# Notebook: a nanobody against a Citrus kinase domain

## The two chains

The target is a serine-threonine/tyrosine-protein kinase catalytic domain-containing protein from Citrus; the chain used here may be only one domain of it. The binder is a nanobody of 119 residues. Both chains are numbered sequentially from their first residue, so the binder's numbers do not follow an antibody scheme.

Target sequence: MTGDVYSFGILLLEMFTRRRPTDNMFNDGLTLHGYAKMALPQKVMEIVDPSLLLDHENERIRIEECLVAVVRTGVFCSMESPSERIQMTDVVAKLCAAREIFTGRSI

Starting binder, the first template: EVQLVESGGGVVQPGGSLRLSCAASGSISGFRNMAWYRQAPGKQRELVALIFRSGSTYSADSVKGRFTISRVNAKDTVYLQMNSLRPEDTALYYCYMDIYYGRRTEDYWGQGTLVTVSS

Computed backbone of the complex, before any changes:
């Protein structure tokens, strides 16, 4: 269901940025979705929860690629128009691919 | 505790310029972004400009080309250079900083500095 995809997308963004959609930095002029979208793809590391990056210096490139993939998935789940949202089957495929980047299995 | 102090607001005629500054008290170990927001009477607060730790910037379409956000690395200070000011830029301007301390993050807001653009 498109409503379920939207909520899941917001949850992904919330988890990985450590910002709630209701945080005081967000309003009609800037939403959590818009914040994540403006960072894609080159500025994702600027908005992610800093604690995700601690103790992972030697895996930095893989972590960055994974985080970009996760944030992009969250943005496409939470598009304002329901017809622009990706489907849940695509979400699962994209997150599995992101996990493979992080673990290094596929490449 | 971090406190943000804005300055530089005032009354200016259309087409004029102002430079806002915001200084953080205390030491900041890190930040994700610093920003300026504004709120006109009867309207919601809106993002004006944002600067990331890398130095990359974003500006709202309504101010793009006219306002420039910047910061000084040696000071915990963010600036907003406002050129070609218009009456619709009249608002209370707020400094914002998204600061982190290891695994914790906190956001801080200034009290605001008033900018009035009128002939």
């Amino acid at each position: 269901m498109t409503g379920d995809v939207y909520s899941f997308g917001i949850l992904l963004l919330e988890m990985f940025t450590r910002r709630r959609p209701t945080d005081n930095m967000f309003n009609d002029g800037l939403t959590l979705h818009g914040y994540a979208k403006m960072a894609l793809p080159q500025k994702v590391m600027e908005i992610v929860d800093p604690s995700l990056l601690l103790d992972h210096e030697n895996e930095r490139i893989r972590i960055e690629e994974c985080l970009v993939a996760v944030v992009r998935t969250g943005v496409f789940c939470s598009m304002e128009s329901p017809s622009e949202r990706i489907q849940m089957t695509d979400v699962v495929a994209k997150l599995c691919a992101a996990r493979e980047i992080f673990t290094g299995r596929s490449i | 505790e971090v406190q943000l102090v804005e300055s530089g607001g005032g009354v200016v005629q259309p087409g004029g310029s102002l430079r806002l500054s915001c200084a953080a008290s205390g030491s900041i170990s890190g930040f994700r972004n610093m920003a300026w927001y504004r709120q006109a009477p009867g309207k919601q607060r809106e993002l004006v400009a944002l600067i990331f730790r890398s130095g990359s910037t974003y500006s709202a379409d309504s101010v793009k080309g006219r306002f420039t956000i910047s910061r000084v690395n040696a000071k915990d200070t963010v600036y907003l250079q406002m050129n070609s000011l218009r009456p619709e830029d009249t608002a209370l301007y707020y400094c914002y900083m998204d600061i982190y301390y290891g695994r914790r993050t906190e956001d801080y807001w200034g009290q605001g500095t008033l900018v009035t653009v009128s002939s």

No laboratory measurement supports anything below: the structures and the binding outcomes are all computed predictions.

## The site

The nanobody sits over a surface of mixed character. One part is greasy, with the target's Leu30, Tyr35 and Met38. Next to it lie Lys43, Glu46 and Ile47, which offer both charges and an oily side chain. Further along come Arg18 and Arg19, strongly positive, then Asp49 and Pro50.

In the starting model, CDR2 covers the middle: Phe52 rests on Lys43, Glu46 and Ile47, Ser54 hydrogen-bonds to Glu46, and Tyr58 touches Met38. CDR3 faces the arginines, with Asp98 and Asp107 both forming salt bridges to Arg19. Framework residues Tyr37, Gln44 and Leu47 hold the loop from Met25 to Leu30.

Each round changes the current template, meaning the best design so far. A swap is carried forward only if the predicted binding improves.

## Round 1: S54R/D98R

Introducing S54R/D98R into the binder is predicted to lower its affinity for the target by a large margin. The template stays as it was. Before the swaps, Ser54 in CDR2 hydrogen-bonds to the target's Glu46, and Asp98 in CDR3 forms a salt bridge with Arg19. The variant has no reliable modelled pose, so its new contacts can't be read. A likely factor is charge: Arg98 would put a positive group where a negative one had faced the target's arginine. The two swaps are not separated.

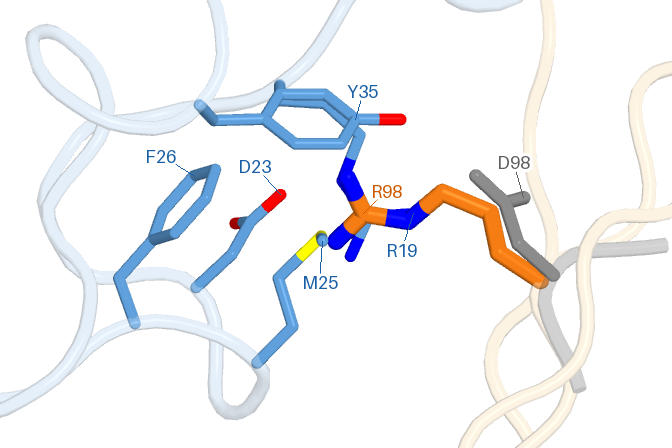
The D98R swap laid onto the earlier design's pose, with the old side chain gray, the new one orange, and the target's Arg19, Asp23, Met25, Phe26 and Tyr35 blue. Only one of the repeated predictions is pictured each time, with dashes for its possible hydrogen bonds; the text follows the consensus of the predictions, so the two can differ.

## Round 2: Y100P/D107K

Y100P/D107K is predicted to weaken binding to the target, again by a large margin, and is not carried forward. Both positions are in CDR3. In the template, Tyr100 lies against the target's Pro50 and Asp107 pairs with Arg19. No trustworthy pose comes back for the variant. Lysine at 107 probably repels Arg19, since both are positive, but proline at 100 also removes an aromatic ring, and the round can't divide the blame.

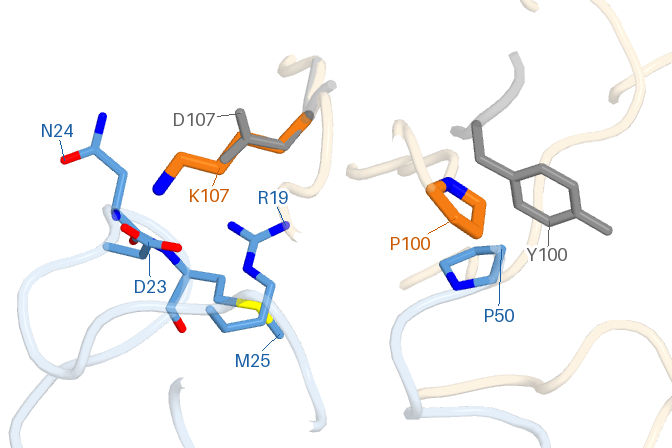
The D107K and Y100P swaps laid onto the earlier design's pose, with the target's Arg19, Asp23, Asn24, Met25 and Pro50.

## Round 3: F52L/Y58N

For the binder in complex with the target, the F52L/Y58N variant is predicted to be an affinity-reducing change, and the template stands. Both residues belong to CDR2. Phe52 covers Lys43, Glu46 and Ile47 of the target, while Tyr58 touches Met38. The new contacts are too uncertain to describe. Asparagine is small and polar, so it is probably a poor partner for oily Met38; what leucine does at 52 remains open.

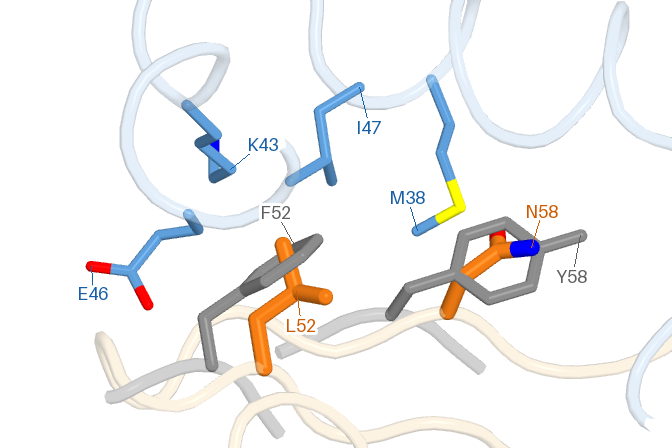
The F52L and Y58N swaps beside the target's Met38, Lys43, Glu46 and Ile47.

## Round 4: S54T/T105Y

Introducing S54T/T105Y into the binder is predicted to raise its affinity for the target, and the pair becomes the new template. Thr54 keeps the hydrogen bond to the target's Glu46 and now also rests against that residue. In CDR3, position 105 changes partners: threonine had touched Pro50, whereas tyrosine lies along Arg18 and Arg19. An aromatic ring can sit well against an arginine side chain, which may be part of the gain. The round doesn't show which swap matters more.

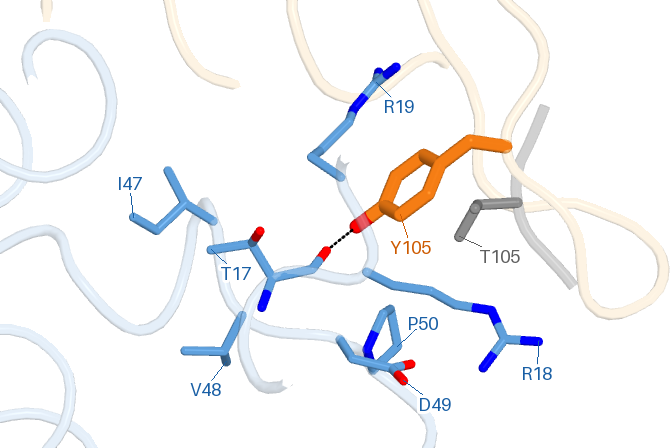
The T105Y swap, with the target's Thr17, Arg18, Arg19, Ile47, Val48, Asp49 and Pro50.

## Round 5: Y58M/D107E

Y58M/D107E is predicted to weaken binding to the target, so it is dropped. On contacts alone, Met58 looks generous: it reaches the target's Leu30, Tyr35 and Met38, where Tyr58 had only Met38. Glu107, though still negative, exchanges the salt bridge with Arg19 for a hydrogen bond to Asn24. Elsewhere, the binder's Phe52 loses its contact with Lys43. These gains and losses don't add up to a clear explanation.

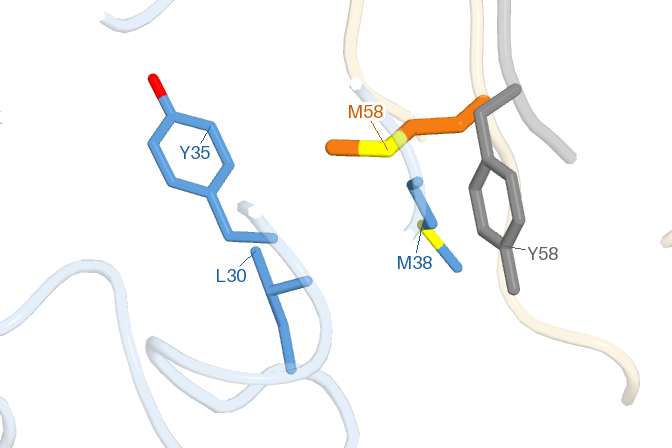
The Y58M swap beside the target's Leu30, Tyr35 and Met38.

## Round 6: F31R/Y58L/D107S

For the binder in complex with the target, the F31R/Y58L/D107S variant is predicted to be an affinity-enhancing change, and all three swaps enter the template. In CDR1, Phe31 had no steady partner; Arg31 lies against the target's Pro50. Leu58 spreads over Tyr35, Met38 and Lys43, a plausible match for an oily side chain. Ser107 gives up the salt bridge with Arg19 and touches Asn24.

There are costs too. Asn33 loses its hydrogen bond to Tyr35, Arg45 loses a backbone hydrogen bond to Asn27, and Phe52 again leaves Lys43. Since the salt bridge from 107 is also lost here, that loss alone can't account for round 5. No single swap can claim the gain.

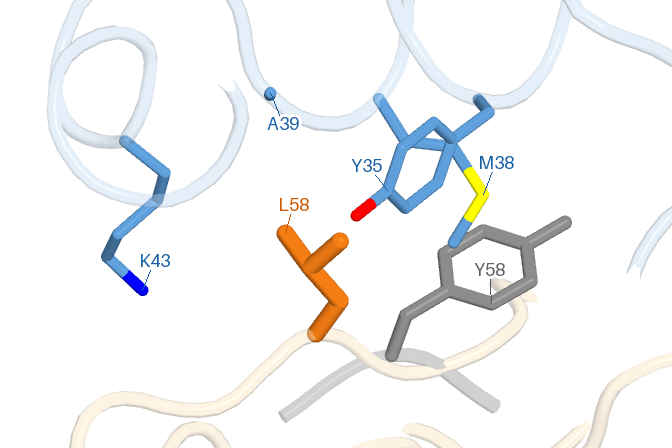
The Y58L swap beside the target's Tyr35, Met38, Ala39 and Lys43.

## Round 7: S56Y/R103W/R104E

Introducing S56Y/R103W/R104E into the binder is predicted to lower its affinity for the target, and the drop is large. The template is unchanged. In it, Ser56 of CDR2 hydrogen-bonds to the target's Lys43 and rests on Glu46. Arg103 of CDR3 uses its backbone to hydrogen-bond to Arg18, and Arg104 only grazes that same residue. The variant's pose is too unsure to show what replaces these contacts. Tyrosine is much bulkier than serine and may not fit at 56, but three swaps arrive together.

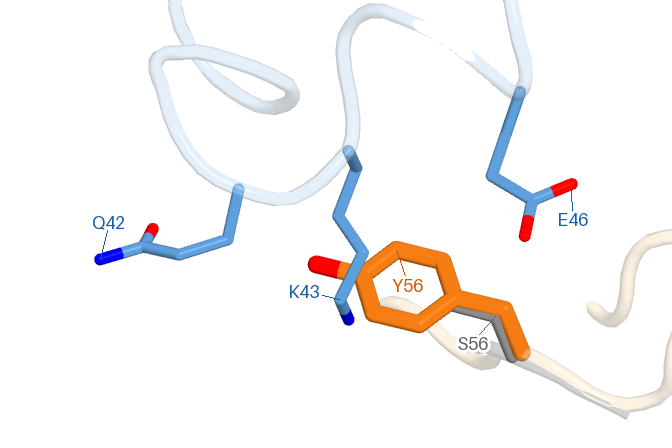
The S56Y swap laid onto the earlier design's pose, with the target's Gln42, Lys43 and Glu46.

## Round 8: D98Q/R103Q

D98Q/R103Q is predicted to weaken binding to the target by a large margin and goes no further. Gln98 replaces the salt bridge to the target's Arg19 with a hydrogen bond, and Gln103 keeps the backbone hydrogen bond to Arg18. Nearby, Tyr100 loses its hydrogen bond to Asp49 and its contact with Arg18 but gains a hydrogen bond to Arg19, while Tyr105 picks up Asp23. So much is kept or replaced that the contacts don't explain a fall of this size.

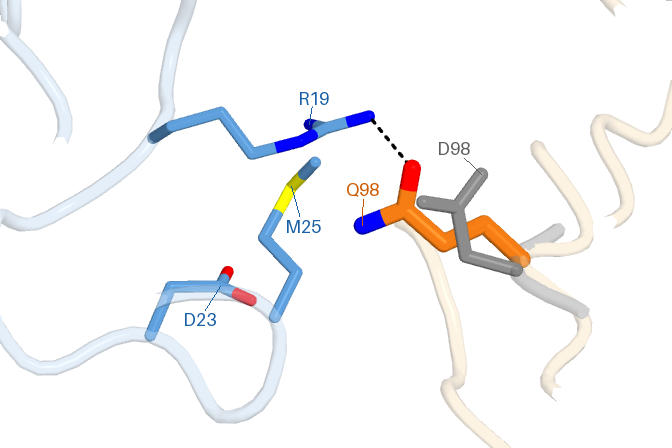
The D98Q swap beside the target's Arg19, Asp23 and Met25.

## Round 9: T57A/D98S

For the binder in complex with the target, the T57A/D98S variant is predicted to be an affinity-neutral change, and the template is kept. Ala57 still makes the hydrogen bond to the target's Lys43, as expected when the bond comes from the backbone. Ser98 trades the salt bridge with Arg19 for a hydrogen bond, and Ser56 loses its own hydrogen bond to Lys43. Set beside round 8, this suggests that losing the negative charge at 98 is not enough by itself to ruin the design.

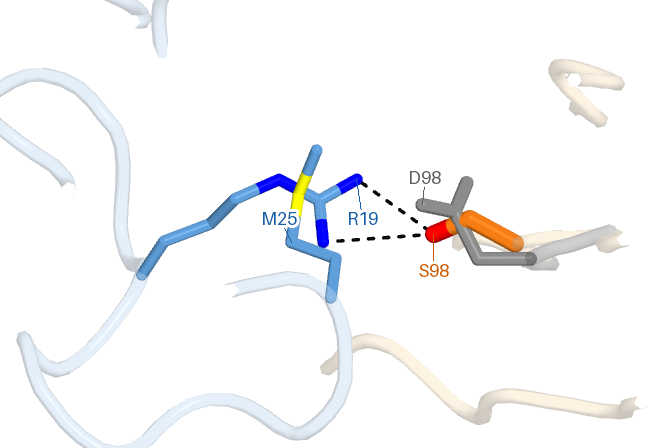
The D98S swap beside the target's Arg19 and Met25.

## Round 10: S56R/Y105D

Introducing S56R/Y105D into the binder is predicted to lower its affinity for the target, with a large loss, and the template holds. Ser56 had bonded to the target's Lys43 and rested on Glu46; Tyr105 had lain against Arg19. Neither new side chain can be placed with confidence. Arg56 would bring a second positive charge close to Lys43, a possible source of trouble, while Asp105 gives up the aromatic ring. Their effects can't be told apart.

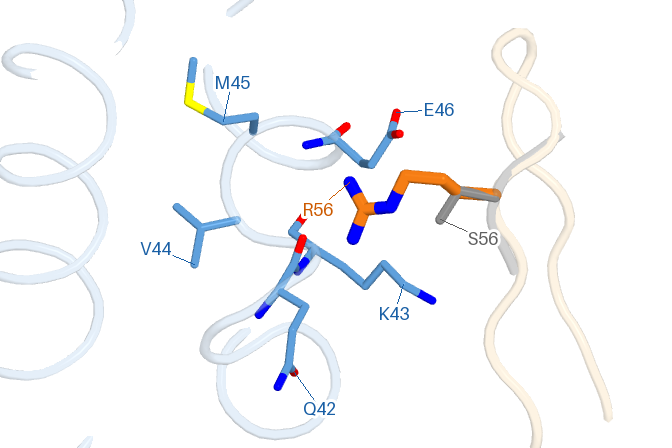
The S56R swap laid onto the earlier design's pose, with the target's Gln42, Lys43, Val44, Met45 and Glu46.

## Round 11: T54V/L58F/Y96W

T54V/L58F/Y96W is predicted to weaken binding to the target, once more by a large margin, and is left behind. The whole pose moves. Val54 loses the hydrogen bond to the target's Glu46, as it must without a hydroxyl, and hardly meets that residue. Phe58 keeps Met38 but gives up Tyr35 and Lys43. Trp96 in CDR3 stays against Met25, as Tyr96 did. Around them, Leu47 leaves Met38, Phe52 leaves Ile47, and Ser56 loses its bond to Lys43, while Arg32 gains contacts with Glu46. With three swaps and a moved pose, no single cause stands out.

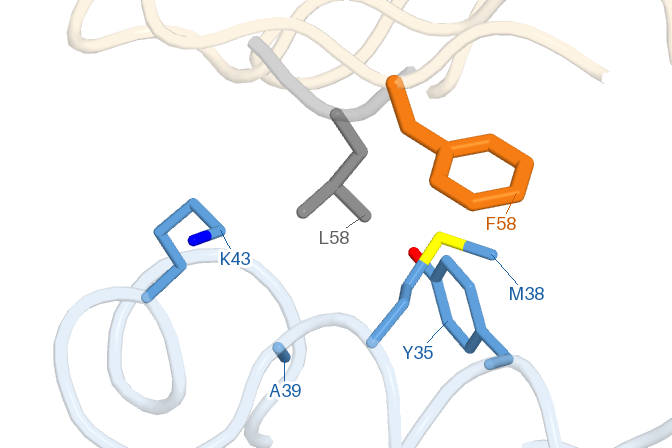
The L58F swap beside the target's Tyr35, Met38, Ala39 and Lys43.

## Round 12: T54S/L58I/E106Y

For the binder in complex with the target, the T54S/L58I/E106Y variant is predicted to be an affinity-neutral change, so the template remains. Ser54 keeps the hydrogen bond to the target's Glu46, though not the broader contact. Ile58 stays on Tyr35 and Met38 and lets go of Lys43. Position 106 in CDR3 has no steady partner before or after. The result fits the idea that a hydroxyl at 54 and an oily, branched side chain at 58 are enough here.

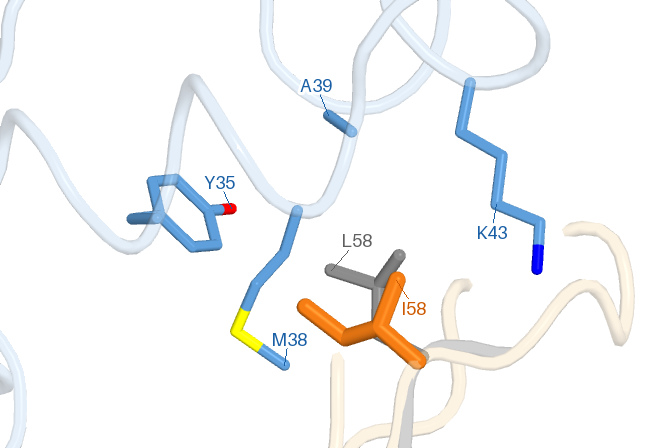
The L58I swap beside the target's Tyr35, Met38, Ala39 and Lys43.

## Round 13: R53D/R103Y

Introducing R53D/R103Y into the binder is predicted to raise its affinity for the target, and both swaps join the template. The contacts hardly change. Position 53 in CDR2 has no steady partner with either side chain. Tyr103 keeps the backbone hydrogen bond to the target's Arg18, and Tyr100 loses its contact with that arginine. Nothing listed at the interface explains the improvement, nor does the round say which swap brings it.

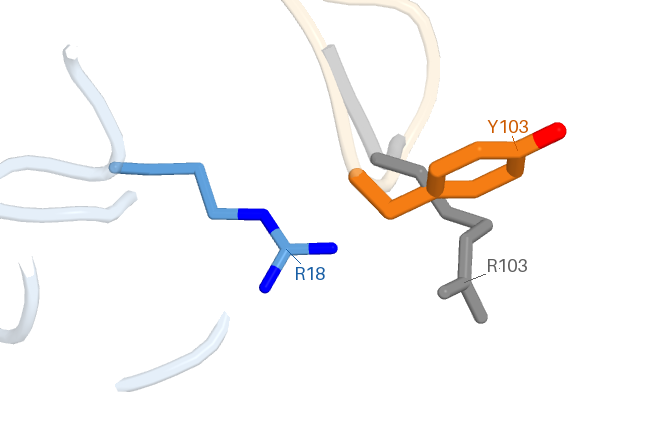
The R103Y swap beside the target's Arg18.

## Round 14: L50P/S56F

L50P/S56F is predicted to weaken binding to the target by a large margin, and the template stands. The pose shifts. Pro50 now sits against the target's Met25, which Leu50 had only grazed. Phe56 abandons Lys43 and Glu46 for Leu30, Tyr35 and Met38, part of the patch that Leu58 serves in the template. The framework is disturbed as well: Gln44 leaves Asp28, and Tyr37 moves its hydrogen bond from the backbone of Met25 to that of Asn24. A large aromatic at 56 probably competes for space, though proline at 50 may also contribute.

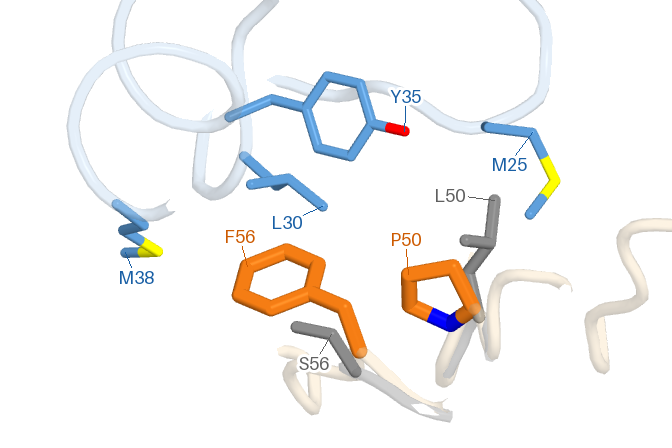
The S56F and L50P swaps, with the old binder laid onto the new pose and the target's Met25, Leu30, Tyr35 and Met38.

## Round 15: Y105E/S107H

For the binder in complex with the target, the Y105E/S107H variant is predicted to be an affinity-reducing change, and a large one. It is not carried forward. Glu105 has no steady partner, where Tyr105 had lain against the target's Arg19. His107 settles on Asn24, which Ser107 had only brushed. Several neighbours let go: Arg31 from Pro50, Tyr100 from its hydrogen bond to Asp49, and Tyr103 from its backbone hydrogen bond to Arg18. Losing the aromatic ring at 105 is a likely contributor, but histidine at 107 is not ruled out.

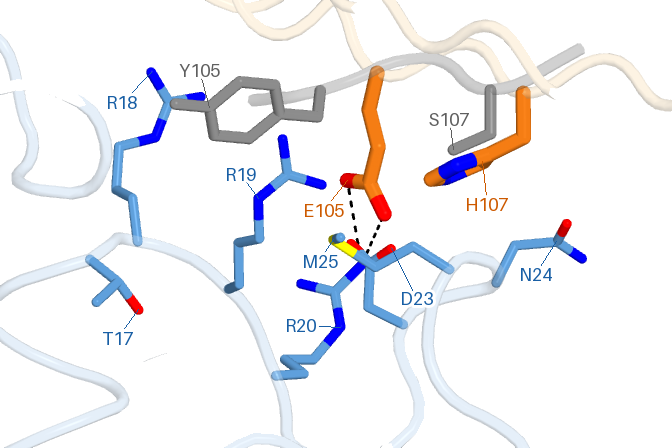
The Y105E and S107H swaps, with the target's Thr17, Arg18, Arg19, Arg20, Asp23, Asn24 and Met25.

## Round 16: L50I/L58I/G102L

Introducing L50I/L58I/G102L into the binder is predicted to keep its affinity for the target about where it was, and the template is unchanged. Ile50 still only skims Tyr35. Ile58 holds the target's Met38 and Lys43, trading Tyr35 for Ala39. Leu102 in CDR3 finds no steady partner, as glycine had none. All three replacements are oily, and at 50 and 58 they are close in size to leucine, which probably explains the small effect there.

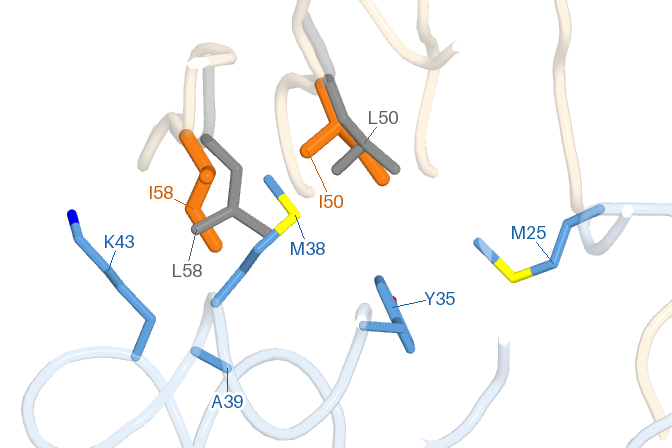
The L58I and L50I swaps, with the target's Met25, Tyr35, Met38, Ala39 and Lys43.

## The final template

The best design is the template from round 13. It differs from the start by F31R, R53D, S54T, Y58L, R103Y, T105Y and D107S. Its predicted binding is far better than the start's, though its modelled interface earns only moderate confidence.

Final binder: EVQLVESGGGVVQPGGSLRLSCAASGSISGRRNMAWYRQAPGKQRELVALIFDTGSTLSADSVKGRFTISRVNAKDTVYLQMNSLRPEDTALYYCYMDIYYGYRYESYWGQGTLVTVSS

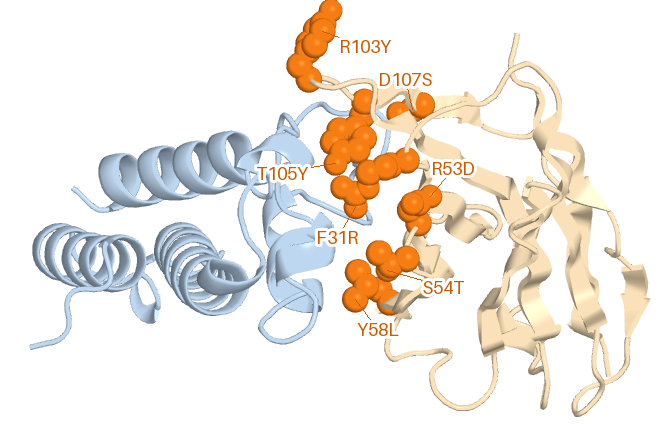
The whole final complex, with the target pale blue, the binder pale orange, and the side chains that differ from the start shown as orange spheres.

## What this target wants from a binder

The predictions favor a CDR2 that matches the target's middle patch closely. Position 54 suits a small side chain with a hydroxyl that can bond to Glu46: serine and threonine both serve, while the rounds with arginine or valine there fare badly. Position 58 suits leucine or isoleucine over Tyr35 and Met38; the rounds with asparagine, methionine or phenylalanine all lose ground. Position 56 is best left as serine beside Lys43 and Glu46, since every round with a larger side chain there falls far. Each of those rounds carried other swaps, so these lessons are strong hints rather than proofs. Phe52, lying on Glu46 and Ile47, is worth keeping, though only one round tests it.

In CDR3, the predictions favor tyrosine at 105 against Arg19, with acids there best avoided. Position 98 should offer Arg19 a partner: aspartate does so with a salt bridge, and serine holds level with a hydrogen bond. Arginine there looks unwise, and glutamine's poor round remains unexplained. At 107, serine appears in the best design, while the rounds with lysine, glutamate or histidine all do worse. Tyr100, which touches Pro50 and bonds to Asp49, also seems worth keeping.

Two cautions remain. An opposite charge near Arg19 is not a guarantee, since the design improves in the round where Asp107 becomes serine. And contacts do not tell the whole story: R53D/R103Y helps in the predictions without adding a single listed contact.